# Fitting a minibinder to hypoxanthine phosphoribosyltransferase

The surface that this binder covers brings together helix, strand and loop, with hydrophobic side chains lying among charged ones. It belongs to hypoxanthine phosphoribosyltransferase from Chloroflexota, an enzyme of purine salvage. The binder is a 70-residue protein with four strands and a helix. Every structure and binding outcome described here is a computer prediction, not a measurement.

Target sequence: MNGDIERVLIDEGALAAKVKELAAQISDAYRGVDELVMVCILNGAFRFTADLEAHLSVPYNIDFMSLSSYPTASTKATGEVRVLLDVKNSLHGKHVLIVEDIIDTGYTLNYLYQMLGTKHPASLRSCVMVSKTEMREINIHPDWIGFHVPNEWLVGYGLDWHNRYRMLPYIGVLKPAVYSS

Starting binder: MEAVDAYIGRDAAGTLYLLIAYEDPDTGEVDVEIIRADRALFAEVEVSEAELDPIMRRQYRRLVRRDLRR

Predicted starting complex, target first:
């Protein structure tokens, strides 16, 4: 185990099993639609998105979005969040699924609902790999959640600290000494 | 430079990549960031075009060709 990792929270096998479960539920929910567009929130959700699509049994496309910083109550109020990469294709009349690596306060997901809602999709839902459920500050509920996790600094499976540890095949808890200074 | 496009996909060996295209708004020059999700590595490593197999290199070149459309 990497020396900066306190413990493995969600191992590779558990991640793979959950992804298959979520993909089956998502496929069932979108049965019969012309097209599902998964909007991958970069960079953190790229591995989760790729693994989900490998198990989908409905037609789909992938588009991308990236934000300069995640919204907080302050940035939401002032409009200081910037879209670094917007979706490339029209979402008008399409069924859209936001794919995100983590939710904690809910402000990022709320911003994404508002932003993507202005593009007039036929439906707009979300799938999040991990939820720091006790950290919620607003009343928002992803349509699918992989795991409920404690309020610790998580890395691996796309989750990073300063662009490090993202490639770990598991989700681990980063030792406080690594990020506290 | 500003992000203008992205792509995710697997090469012939099944290795997952994220490609992000950035464009210089003044010159139109396009750079592509290549991120490889290698199970044998636990850190992100910058990857050059020369390390890509033909499948992934084709996708890389499609992103770069945005430069030629200008």

Each mutant carries one mutation and is compared with the current lead, the best design so far, which at first is the starting binder.

## The binder's helix and first two strands

Q: What happens with L to F at position 63, in the binder's helix?

A: Predicted affinity is about the same, and the lead stays as it is. Neither leucine nor phenylalanine makes steady contact with the target, so the larger ring seems to have nothing new to pack against.

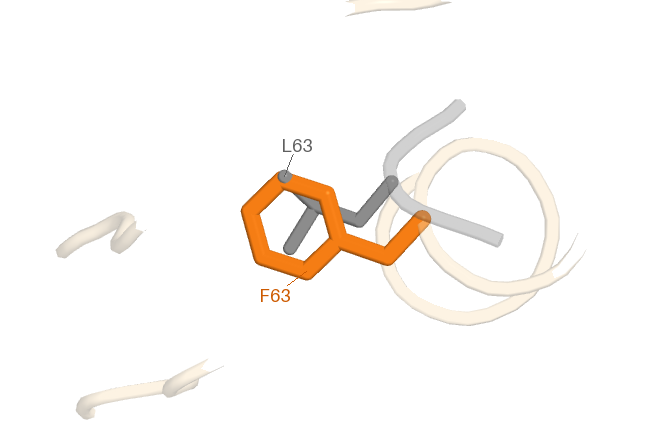
L to F at position 63, with no target residue near enough to draw; close-ups show the old side chain in gray, the new one in orange and target residues in blue. These views use one predicted model apiece and draw its polar contacts as dashes; only those that persist from model to model count as bonds in the text.

Q: How does L to K at position 16, in the second strand, fare?

A: It is predicted to diminish binding sharply and is dropped. Leucine packs against the target's F46, R47 and A50. Lysine keeps A50 and forms a salt bridge with target D51, but it gives up F46 and brings a positive charge close to R47. The new ion pair apparently cannot pay for lost hydrophobic packing and nearby repulsion.

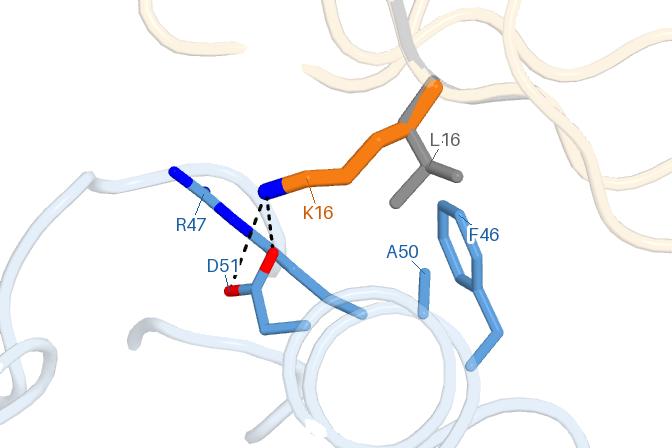
L to K at position 16, with target F46, R47, A50 and D51.

Q: What does D to W at position 5, in the first strand, do?

A: The predicted effect is negative, so aspartate stays. It lies against the target's K88 and forms a salt bridge with it. Tryptophan still touches that lysine but cannot pair with its charge, which suggests that extra bulk is a poor trade for an acidic group here.

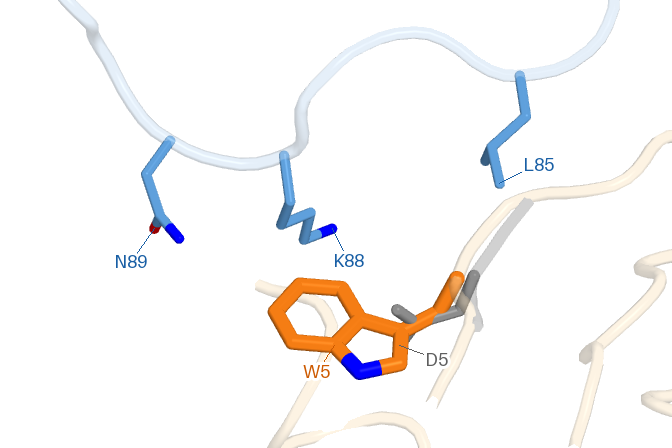
D to W at position 5, with target L85, K88 and N89.

Q: And A to G at position 3, earlier in the same strand?

A: Predicted binding hardly moves, and the lead keeps alanine. Its methyl group rests on the target's L85, whereas glycine makes a backbone-to-backbone hydrogen bond with target L84. One small interaction may simply be replacing another.

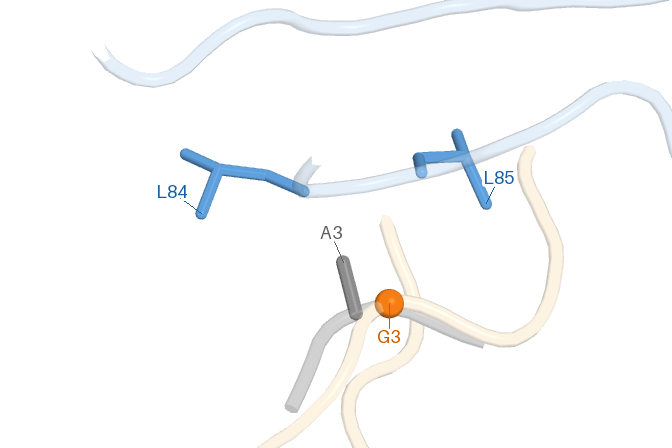
A to G at position 3, with target L84 and L85.

Q: What about A to V at position 3?

A: This mutation is expected to hurt a great deal and is discarded. The mutant cannot be placed on the target with confidence, so there are no reliable new contacts to compare with alanine's against L85. Since glycine is tolerated, one possibility is that a side chain branching right next to the backbone fits awkwardly here.

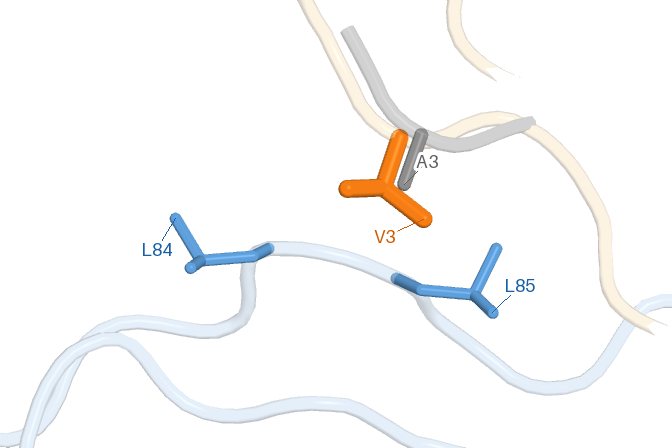
A to V at position 3, with target L84 and L85.

## Around the target's N43 and F46

Q: How does I to L at position 20, in the binder's second strand, compare?

A: The predicted effect is neutral, and isoleucine remains. It only grazes the target's N43, while leucine brushes both L42 and N43. With contact this light, rearranging the same hydrophobic atoms probably changes little.

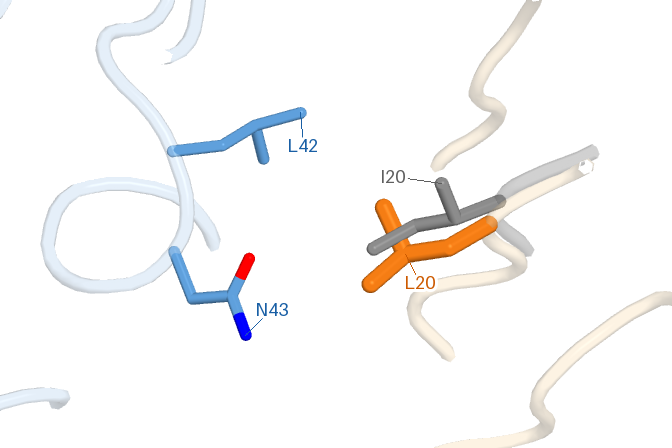
I to L at position 20, with target L42 and N43.

Q: What follows from L to A at position 16?

A: Predicted affinity is much lower, and leucine is retained. Alanine still touches the target's F46 but no longer reaches R47 or A50. Nearby, binder I8 trades target I62 for C40, and binder L18 loses target N43. Taken with the lysine mutant, this suggests that position 16 needs both hydrophobic character and enough size to span the patch.

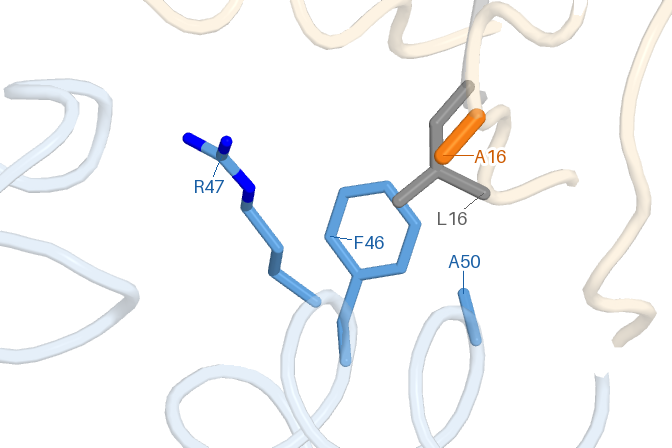
L to A at position 16, with target F46, R47 and A50.

Q: What is the effect of I to V at position 35, in the third strand?

A: Binding is predicted to stay level, so the mutation is not adopted. Isoleucine skims the target's N43, F46 and M167, and the shorter valine settles against F46. A firmer contact in a model need not bring a better prediction.

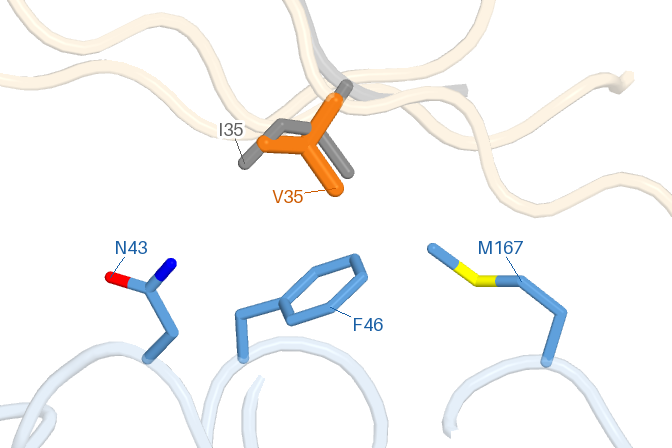
I to V at position 35, with target N43, F46 and M167.

Q: How does L to N at position 18, in the second strand, turn out?

A: The predicted effect is strongly negative, and the lead is unchanged. Leucine sits against the target's L42, N43 and F46; with asparagine, no trustworthy arrangement of the complex emerges. The two side chains are broadly similar in size, so a likely difficulty is placing a polar amide against a mostly hydrophobic surface.

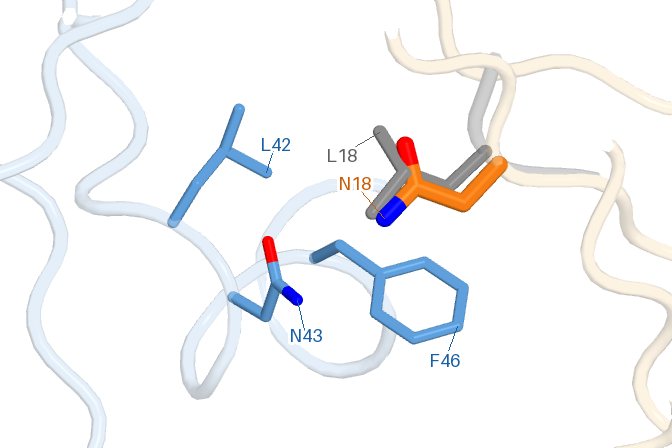
L to N at position 18, with target L42, N43 and F46.

## The binder's helix and the margins of the interface

Q: What comes of D to N at position 67, near the end of the binder's helix?

A: It is predicted to boost binding, and this mutant becomes the current lead. Aspartate has no stable contact with the target, whereas asparagine forms a hydrogen bond with target K88. Binder A37 also gains packing on target M167. In exchange, binder D5 loses its salt bridge to K88 and binder L18 slips off target N43. The new hydrogen bond may contribute, but these shifts come together and cannot be weighed separately.

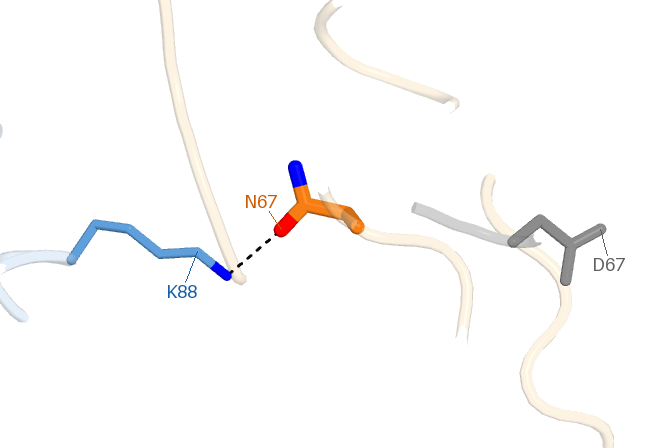
D to N at position 67, with target K88 and the old binder laid onto the new pose.

Q: With N67 in place, what does F to Y at position 42, in the fourth strand, do?

A: Predicted affinity holds steady, and the lead keeps phenylalanine. Both rings lie against the target's L168 and P169. The shared aromatic ring seems to supply the packing, with tyrosine's hydroxyl adding no evident benefit or cost.

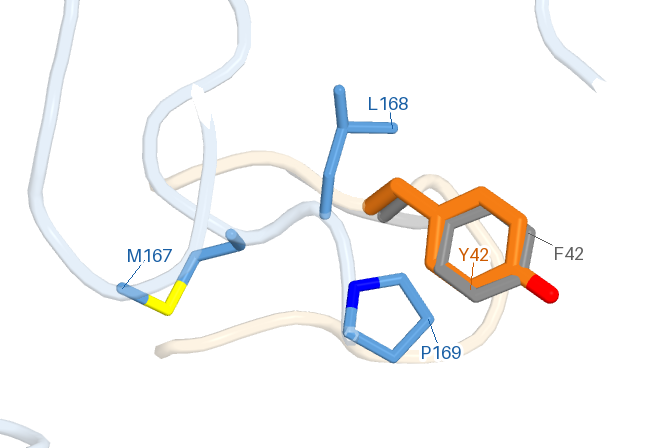
F to Y at position 42, with target M167, L168 and P169.

Q: And Y to F at position 7, in the first strand?

A: This is expected neither to help nor to hurt, so tyrosine stays. Either residue makes only glancing contact with the target's F64, and the hydroxyl appears to matter little to the interface.

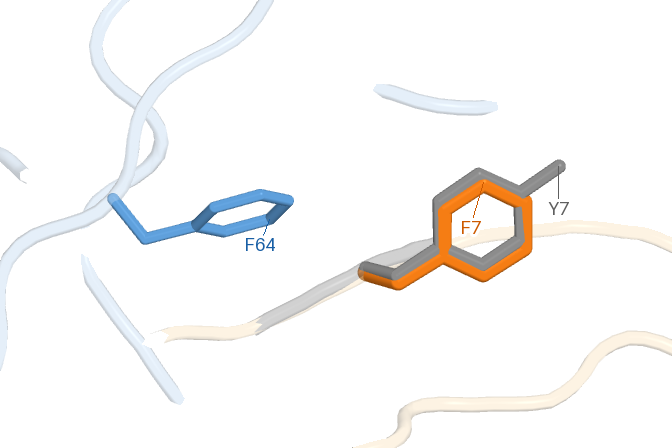
Y to F at position 7, with target F64.

Q: What happens with E to R at position 46, in the binder's fourth strand?

A: Predicted affinity is higher, and the current lead now carries both N67 and R46. Neither glutamate nor arginine touches the target consistently, so the contacts do not explain the gain. Reversing the charge could affect the binder's own fold or longer-range electrostatics, but that is conjecture.

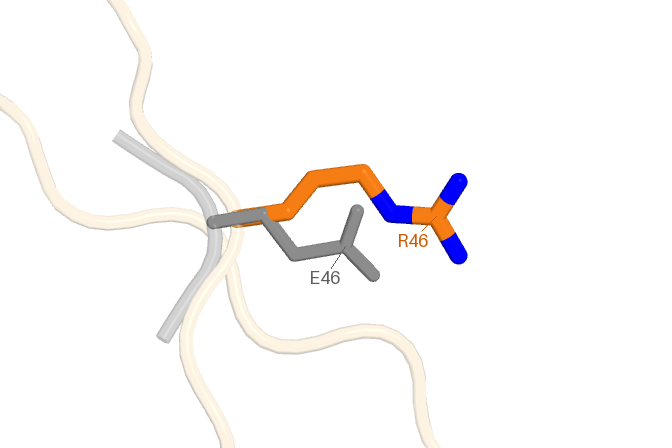
E to R at position 46, with no target residue near enough to draw.

## The strands facing the target's K88, F64 and F46

Q: How does D to L at position 5 fare in this lead?

A: It is expected to hurt badly and is not kept. Both side chains pack on the target's K88, but with leucine, binder N67 loses its hydrogen bond to that lysine and binder A37 loses contact with target F46. The lead already lacks the D5 salt bridge, so losing that bond cannot be the explanation. Along with the tryptophan mutant, this hints that a small acidic residue suits the surroundings of K88 better than a hydrophobic one.

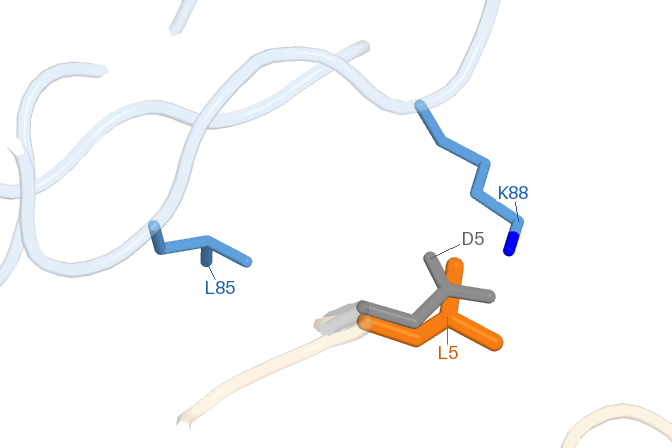
D to L at position 5, with target L85 and K88.

Q: What about A to I at position 6, next along the first strand?

A: Predicted affinity is far lower, and alanine stays. Its methyl group meets the target's F64, while the isoleucine mutant yields no dependable model of the complex. There may be too little room for a large, branched side chain, even beside a hydrophobic partner.

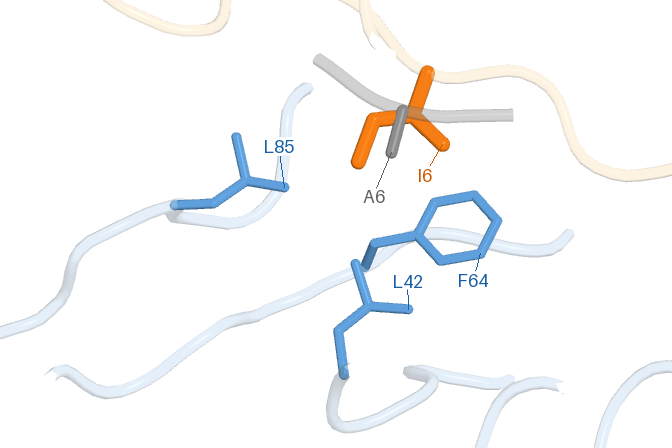
A to I at position 6, with target L42, F64 and L85.

Q: What does A to I at position 3 do?

A: The mutation is predicted to diminish binding and is set aside. Isoleucine rests on the target's L85, as alanine does. Binder V4 gains a backbone hydrogen bond to target K88 and binder L18 regains target N43, but binder A37 loses target F46. Both branched residues tried here do worse than alanine, which suggests a preference for a small one. Size alone cannot be the whole story, because the smaller valine suffers the larger drop, albeit in an earlier lead.

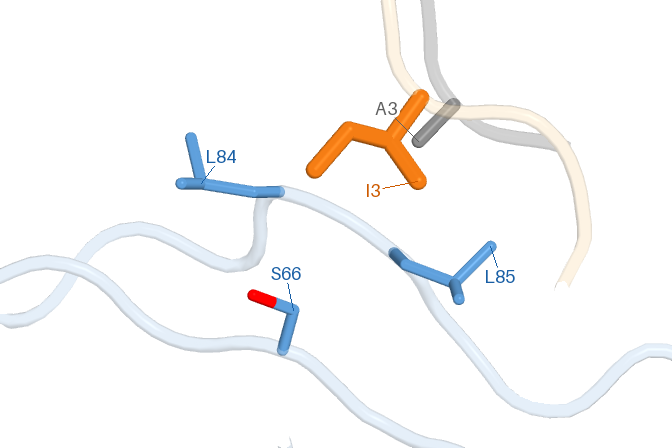
A to I at position 3, with target S66, L84 and L85.

Q: What is the result of I to S at position 8, also in the first strand?

A: The predicted effect is large and negative, so isoleucine is retained. In the current lead it reaches across the target's F46, T49, A50, I62 and F64, linking helix to strands. Serine keeps only F64, and binder A37 again loses target F46. A short polar side chain probably leaves this broad hydrophobic site underfilled.

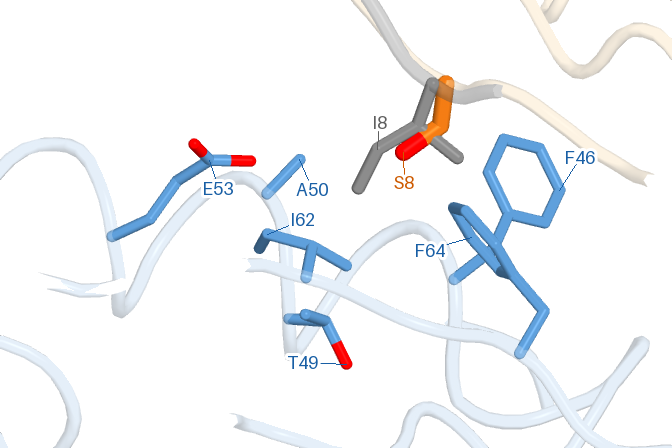
I to S at position 8, with target F46, T49, A50, E53, I62 and F64.

Q: How does L to V at position 18 compare?

A: Binding is predicted to diminish steeply, and the lead keeps leucine, which packs on the target's L42 and F46. As with asparagine, the mutant's placement on the target is too uncertain to interpret. Valine is hydrophobic but shorter and differently branched, so this site seems to need leucine's reach and shape as well as its nonpolar character.

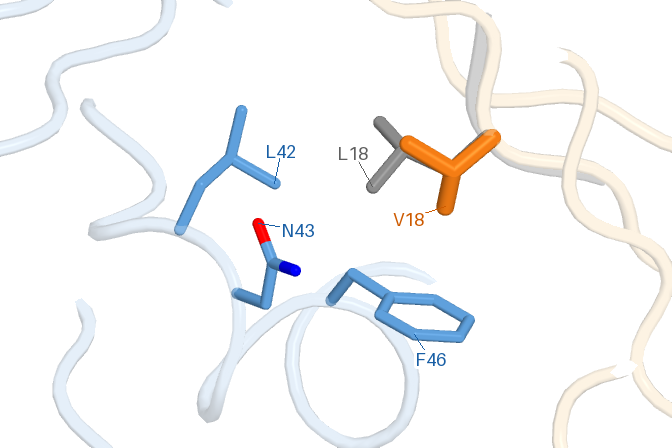
L to V at position 18, with target L42, N43 and F46.

## What this target wants from a binder

The best design combines D to N at position 67 with E to R at position 46. Its predicted affinity is far higher than that of the starting binder, and its interface is modelled with confidence.

Final binder: MEAVDAYIGRDAAGTLYLLIAYEDPDTGEVDVEIIRADRALFAEVRVSEAELDPIMRRQYRRLVRRNLRR

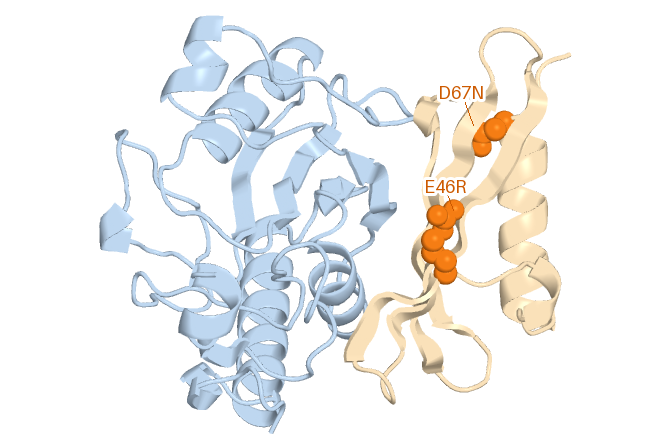
The final complex, with the target in pale blue, the binder in pale orange and the side chains that differ from the start as orange spheres.

The predictions favor a hydrophobic core of binder I8, L16 and L18, gathered around the target's F46 and extending to its L42, A50, I62 and F64. These positions seem to need full-sized aliphatic side chains, since every shorter, polar or charged replacement tried carries a heavy predicted cost. Beside them, the predictions favor small residues: alanine at position 6 against target F64, and alanine or glycine at position 3 by target L84 and L85. Branched side chains are best avoided at both.

Near the target's K88, the favored pair is binder D5 and N67, and large hydrophobic residues at position 5 are disfavored. Either phenylalanine or tyrosine serves at binder position 42, against target L168 and P169. The model also retains salt bridges from binder R10, R39 and E44 to target D51, E12 and R166 respectively, though no mutant tests them. The substitutions tried at binder positions 7, 20, 35 and 63 make little predicted difference, while arginine at binder position 46 is favored for reasons the contacts do not reveal.